# Side-chain substitutions in a minibinder for a helicase ATP-binding domain

The target, from a eukaryotic helicase ATP-binding domain-containing protein, is: MGLGKTIQSIAFLYHLYTFENVKGPFLVIAPLSTLEHWKRTVEEWTNMNCILYYDQNGQPGRRSIQYYEWYHLNITMRGTTVPSELNKFQVLITSYEVFLLDYNDVIVNIPFQFIIVD

The starting 66-residue minibinder is: MIKRKILKTPDGELFIAEVDEDDDLEIYKLDADGNLTEKLDVDEEKAEIVKALLKKTDAPIILPED

Backbone model:
């Protein structure tokens, strides 16, 4: 029965995104076996950018995600260039285990507007 | 310290989650009048996630149905 609730949850987020000016980012924490389904549903039914924060290689794979897929390009202000800190994604999808491992030093820094716990 | 938070489903049902001083999580459904009704059972792994979120963020938490 995961198919119906996934679509309902994503429709809820997409309504916030399109009609309530809640532009995310949004967090989905779900069982590992469902992560790809969540990602496909976001991609199929919405135009929100979605990143799956999980890698079979563990932390090195997750650090690669952070380096390449996390933030927009650097922002230059008053002659100083800094990381933009604006996330490229509207939806971050991760597993329970990865959330608990990485929340305090990585995920905590993202100002999620809504969090789905599947 | 006791932590409480309103949880929501995508179709608008409300629940209240409470973590007591013994770090035990209980979740109850709220009816239209705000009364606690059915207890929602969650597995141990999901309970750990909900407890962590209640302690660490004020963001609204959505529980998908079924």
């Amino acid at each position: 029965m995961g198919l119906g609730k996934t679509i309902q949850s994503i429709a809820f987020l997409y309504h916030l995104y399109t009609f309530e000016n809640v532009k995310g980012p949004f967090l989905v924490i779900a069982p590992l076996s469902t992560l790809e389904h969540w990602k496909r549903t976001v991609e199929e039914w919405t135009n929100m950018n979605c990143i799956l924060y999980y890698d079979q290689n563990g932390q090195p794979g997750r650090r690669s995600i952070q380096y390449y897929e996390w933030y927009h390009l650097n922002i230059t202000m008053r002659g100083t260039t800094v990381p933009s800190e604006l996330n490229k994604f509207q939806v971050l999808i991760t597993s329970y285990e990865v959330f608990l491992l990485d929340y305090n030093d990585v995920i905590v820094n993202i100002p999620f507007q809504f969090i789905i716990v599947d | 310290m006791i932590k409480r938070k309103i949880l929501k489903t995508p179709d608008g049902e409300l629940f209240i989650a409470e973590v007591d001083e013994d770090d035990d999580l209980e979740i109850y459904k709220l009816d239209a009048d705000g009364n606690l009704t059915e207890k929602l059972d969650v597995d141990e792994e999901k309970a750990e996630i909900v407890k962590a979120l209640l302690k660490k963020t004020d963001a609204p938490i959505i529980l998908p149905e079924d």

The site has two adjoining parts. The binder's helix lies against target residues I29, Y96, F99, L100 and Y103, while its fourth strand pairs with the target strand running from F114 to V117. All structures and outcomes are computed, and none has experimental confirmation. Substitutions are always in the binder, and the starting design is the first lead.

## Candidate 1

With I to Y at position 49 and P to W at position 60, predicted affinity is greatly diminished, and no reliable complex emerges. Helix residue I49 normally touches target I29, Y96, F99, L100 and V117, and strand residue P60 meets target F114. Either aromatic replacement could be too bulky.

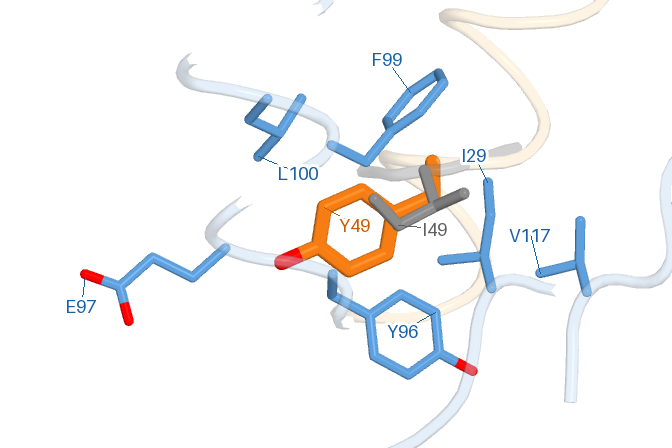
I to Y at position 49, near target I29, Y96 and F99; close-ups show old side chains gray, new ones orange and target residues blue. In every panel, a dashed line is a polar contact in that particular model; the text goes by what most predictions agree on, which may be fewer bonds.

## Candidate 2

Owing to I to V at position 49, K to E at 56, P to N at 60 and I to E at 61, the modelled complex weakens severely, leaving its arrangement uncertain. Reversing the charge at 56 might disturb hydrogen bonds to target Y103 and N104, but the effects cannot be separated.

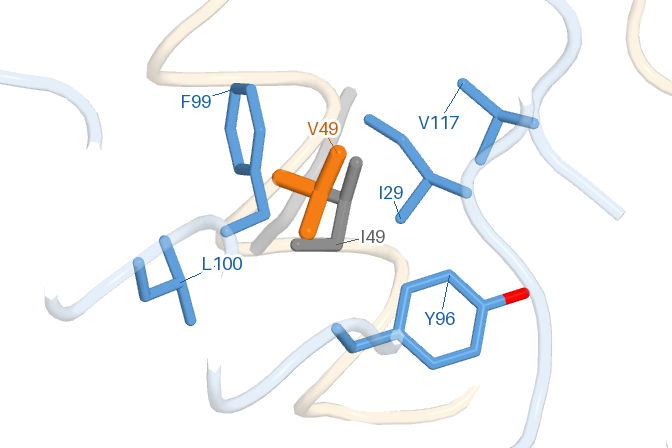
I to V at position 49, near target I29, F99 and L100.

## Candidate 3

With E to K at position 45 and L to F at 53, the binder is expected to bind far less avidly. No dependable placement is found. In the current lead, E45 rests on target Y96 and L53 against target F99 and I115, where a rigid ring may fit poorly.

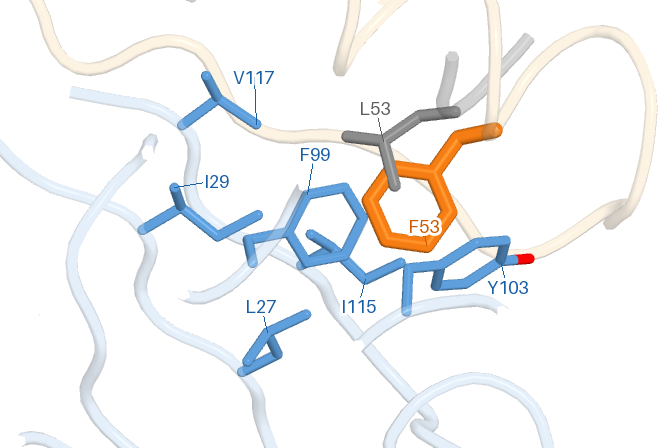
L to F at position 53, near target F99 and I115.

## Candidate 4

For the variant with A to L at position 59, P to R at 60, L to Y at 63 and P to R at 64, predicted affinity falls steeply, with no credible binding mode. All four enlarge side chains on the pairing strand, perhaps crowding target F114 through V117.

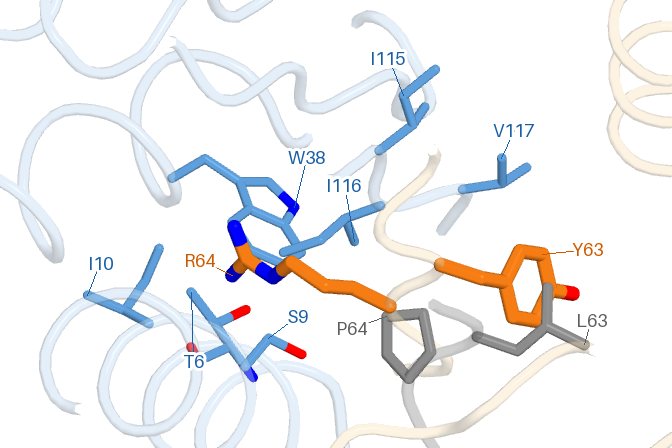
P to R at position 64 and L to Y at 63, overlaid on the earlier pose near target W38, I116 and V117.

## Candidate 5

On substituting V to L at position 50, modelled binding rises. Valine only grazes target V117, whereas the longer leucine reaches it from the helix, and binder I61 also settles against it. Fuller burial of this hydrophobic residue probably explains the gain. This candidate becomes the current lead.

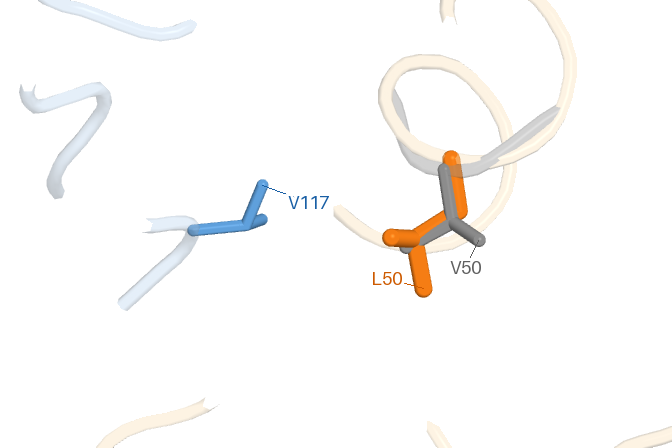
V to L at position 50, beside target V117.

## Candidate 6

With L to M at position 53, predicted affinity is sharply diminished. Methionine keeps target F99 and I115 and adds I29 and V117, so the contacts do not explain the loss. Leucine's shape may matter more than greater reach.

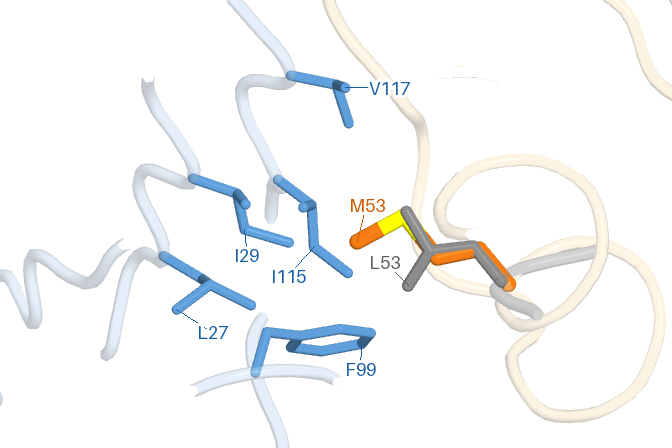
L to M at position 53, among target I29, F99, I115 and V117.

## Candidate 7

After P to V at position 64, the modelled complex stays about as strong. Unlike proline, valine has a backbone NH, and it gains a backbone hydrogen bond with target V117. Its contact with target I116 disappears, however, as do two contacts elsewhere, possibly cancelling the benefit. The lead is unchanged.

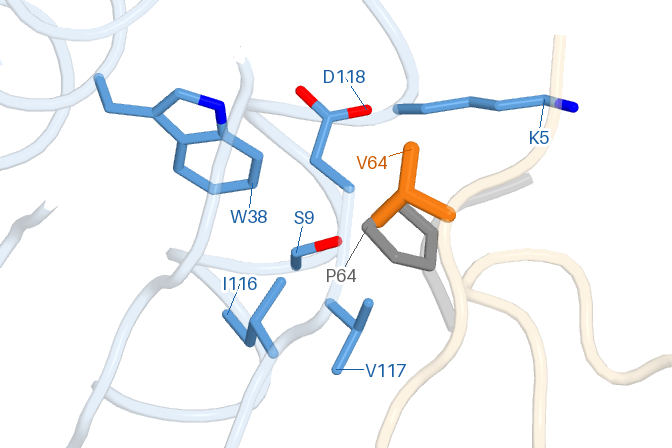
P to V at position 64, near target W38, I116 and V117.

## Candidate 8

With T to S at position 57 and P to N at 60, the binder may well bind more avidly, by prediction. Loop position 57 remains peripheral. N60 keeps proline's contacts with target F114 and I115 and adds backbone and side-chain hydrogen bonds to the backbone of target Q113. Longer strand pairing is a plausible, though not isolated, cause. Both substitutions enter the lead.

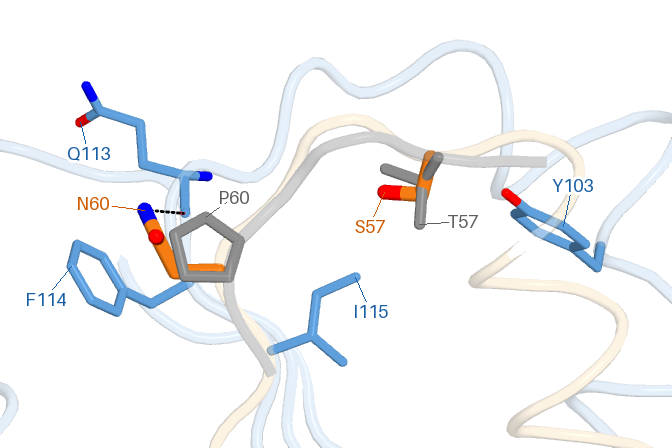
P to N at position 60 and T to S at 57, near target Y103, Q113 and F114.

## Candidate 9

For the variant with E to S at position 26 and P to I at 64, predicted affinity rises. Position 26 has no stable contact before or after. I64 forms the backbone bond with target V117, as valine did, while preserving proline's packing on target K5, W38, I116 and D118. That combination probably helps, although S26 could contribute indirectly. Both are carried forward.

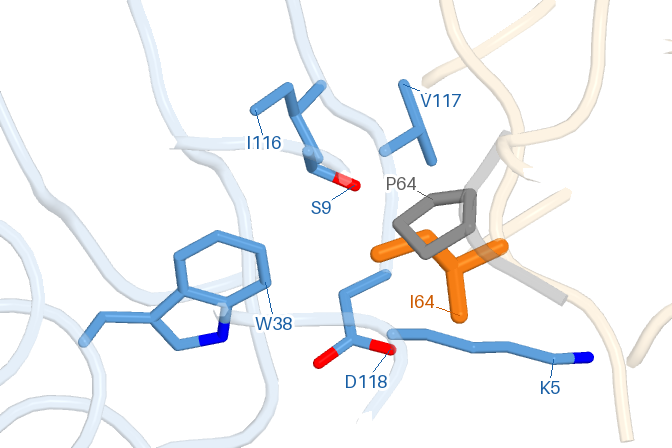
P to I at position 64, near target W38, I116 and V117.

## Candidate 10

On substituting I to T at position 49, A to I at 52, K to R at 56 and E to V at 65, modelled binding rises. The smaller T49 gives up target L100 and V117, while I52 extends alanine's contact with target Y103 to F99, perhaps covering these rings better. R56 stays on Y103 but loses target N104 and V108, and V65 keeps the backbone bond to target K5. All four join the lead, with credit undivided.

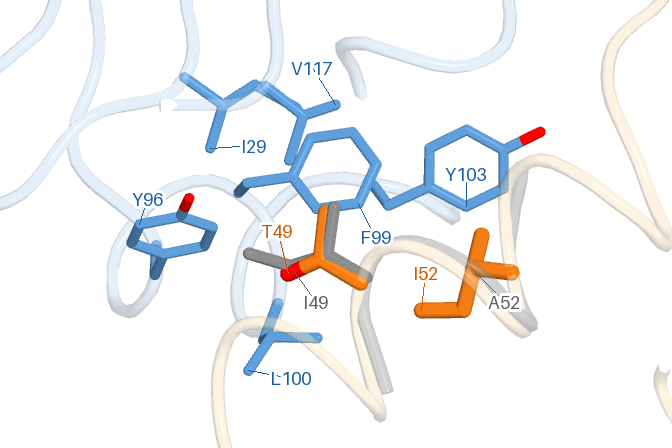
I to T at position 49 and A to I at 52, near target Y96, F99 and Y103.

## Candidate 11

With E to K at position 45, L to F at 53, R to E at 56 and I to A at 61, predicted affinity is much diminished. K45 adds target L100, E56 stays on target Y103 and A61 touches target I115. However, F53 loses target F99 and binder N60 loses its bond with target Q113, suggesting a poorer fit for both helix and strand.

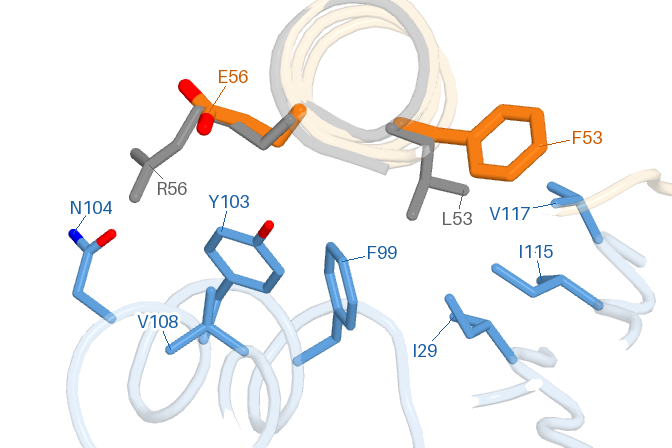
L to F at position 53 and R to E at 56, near target F99, Y103 and I115.

## Candidate 12

Owing to L to I at position 53, the modelled complex weakens greatly. Isoleucine, branched nearer the backbone, keeps target I115 but misses F99. The strand also appears to slip, with binder I61 replacing N60 against target F114 and I115. Equal size and hydrophobicity seem insufficient here without leucine's shape.

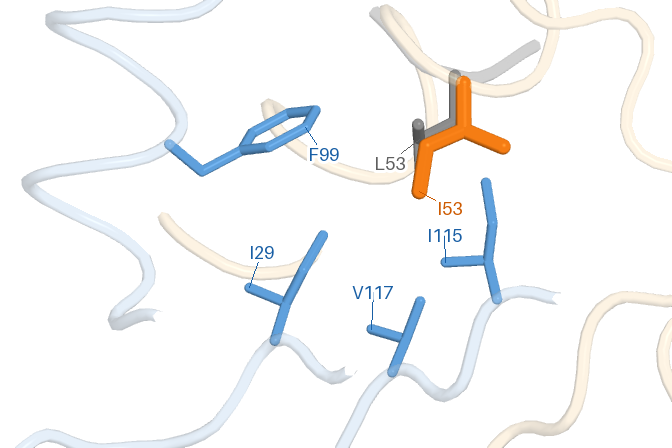
L to I at position 53, near target F99 and I115.

## Candidate 13

With L to Y at position 50, I to Q at 52, N to E at 60 and I to L at 64, the binder is expected to bind much less avidly. Y50, E60 and L64 retain their predecessors' contacts. Polar Q52 only skims target F99 and Y103, and binder L63 leaves target V117. Lost hydrophobic cover is one possible cause.

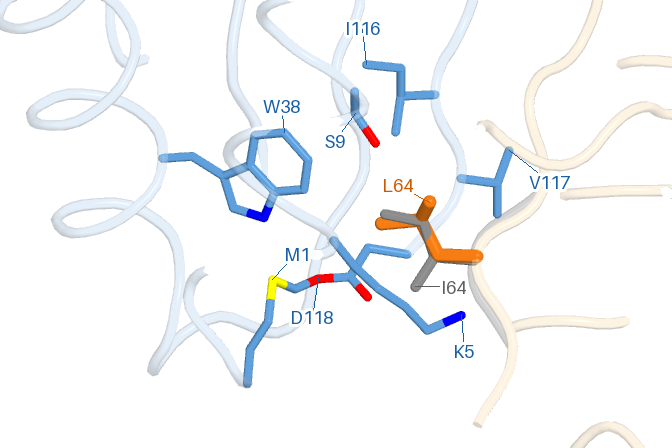
I to L at position 64, near target W38, I116 and D118.

## Candidate 14

For the variant with D to N at position 11 and T to A at 49, predicted affinity stays roughly level. Loop position 11 still only brushes target Q8. A49 loses target I29 but keeps Y96 and F99, suggesting that a small side chain suffices here. Neither substitution is kept.

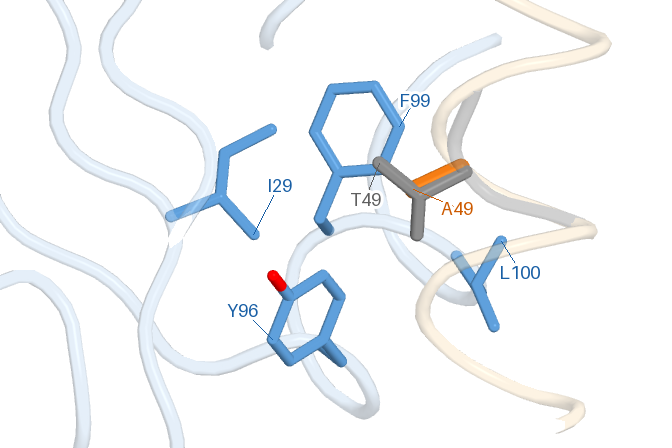
T to A at position 49, near target I29, Y96 and F99.

## Candidate 15

On substituting D to F at position 11 and L to G at 63, modelled binding drops steeply. F11 gains packing on target K5 and Q8. G63 trades side-chain contact with target V117 for a backbone bond, while binder I62 and N60 lose theirs to target V117 and Q113. Flexible glycine may unsettle the pairing.

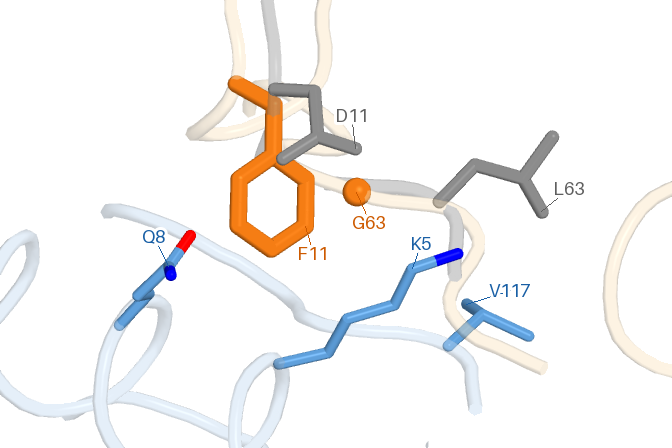
L to G at position 63 and D to F at 11, near target K5, Q8 and V117.

## Candidate 16

With A to Q at position 59 and I to W at 61, predicted affinity is greatly diminished. Q59 loses alanine's contact with target I115, and the formerly peripheral position 61 takes over target F114 and I115 from binder N60. New hydrogen bonds from binder R56 apparently cannot compensate for this shift in strand register.

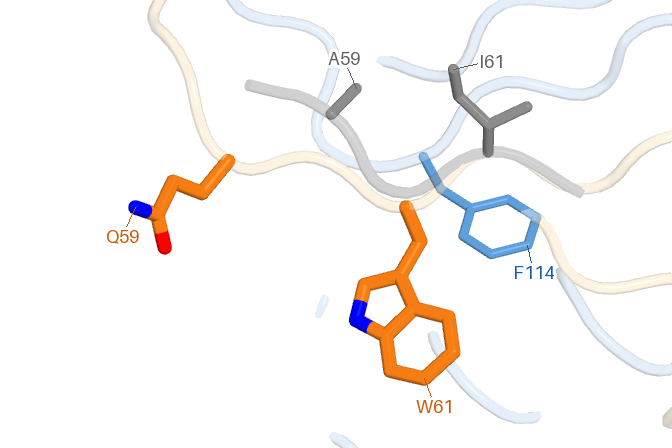
I to W at position 61 and A to Q at 59, near target F114, with the earlier binder overlaid on the new pose.

## Candidate 17

Owing to K to D at position 46 and T to M at 49, the modelled complex weakens greatly. D46 keeps target Y96 but loses V117, which M49 gains. Aspartate may be repelled by nearby target D118, or methionine may fit awkwardly; the contacts do not settle this.

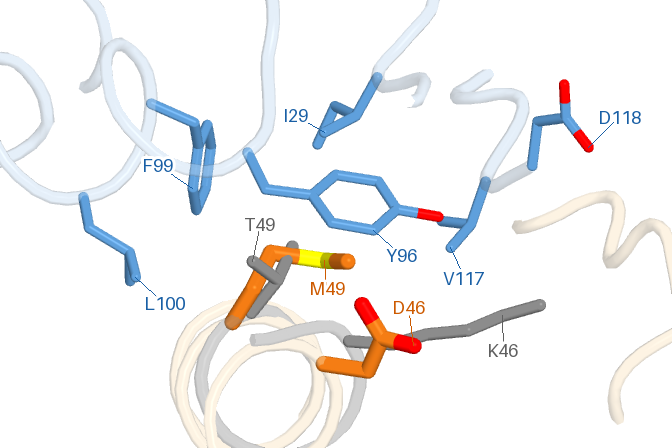
T to M at position 49 and K to D at 46, near target Y96, V117 and D118.

## What the target favors

The best design is candidate 10, which includes the substitutions of candidates 5, 8 and 9 and is predicted to bind far better than the start: MIKRKILKTPDGELFIAEVDEDDDLSIYKLDADGNLTEKLDVDEEKAETLKILLKRSDANIILIVD

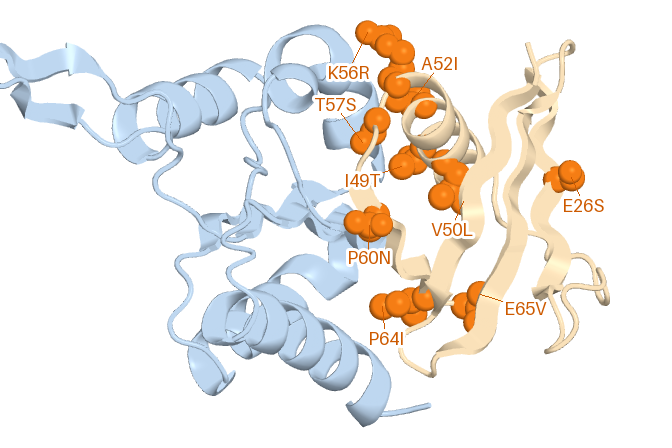
The final complex, with the target pale blue, the binder pale orange and substituted side chains as orange spheres.

On the binder's helix, the predictions favor leucine at 50 against target V117 and leucine at 53 against target F99 and I115, the two preferences supported by single substitutions. The best design pairs hydrophobic I52, covering target F99 and Y103, with a small residue at 49, where threonine and alanine both appear acceptable.

On the strand, they favor continuous backbone pairing with target Q113, I115 and V117 through binder N60, I62 and I64, with no proline at 60 or 64. Hydrophobic side chains at 62 through 64 cover target F12, W38, I116 and V117, and binder D66 forms a salt bridge with target K5.

The predictions argue against methionine or isoleucine at 53. Phenylalanine there, bulky residues at 59 or 61, glycine at 63 and acids at 46 or 56 are also suspect, although each was tested only alongside other substitutions.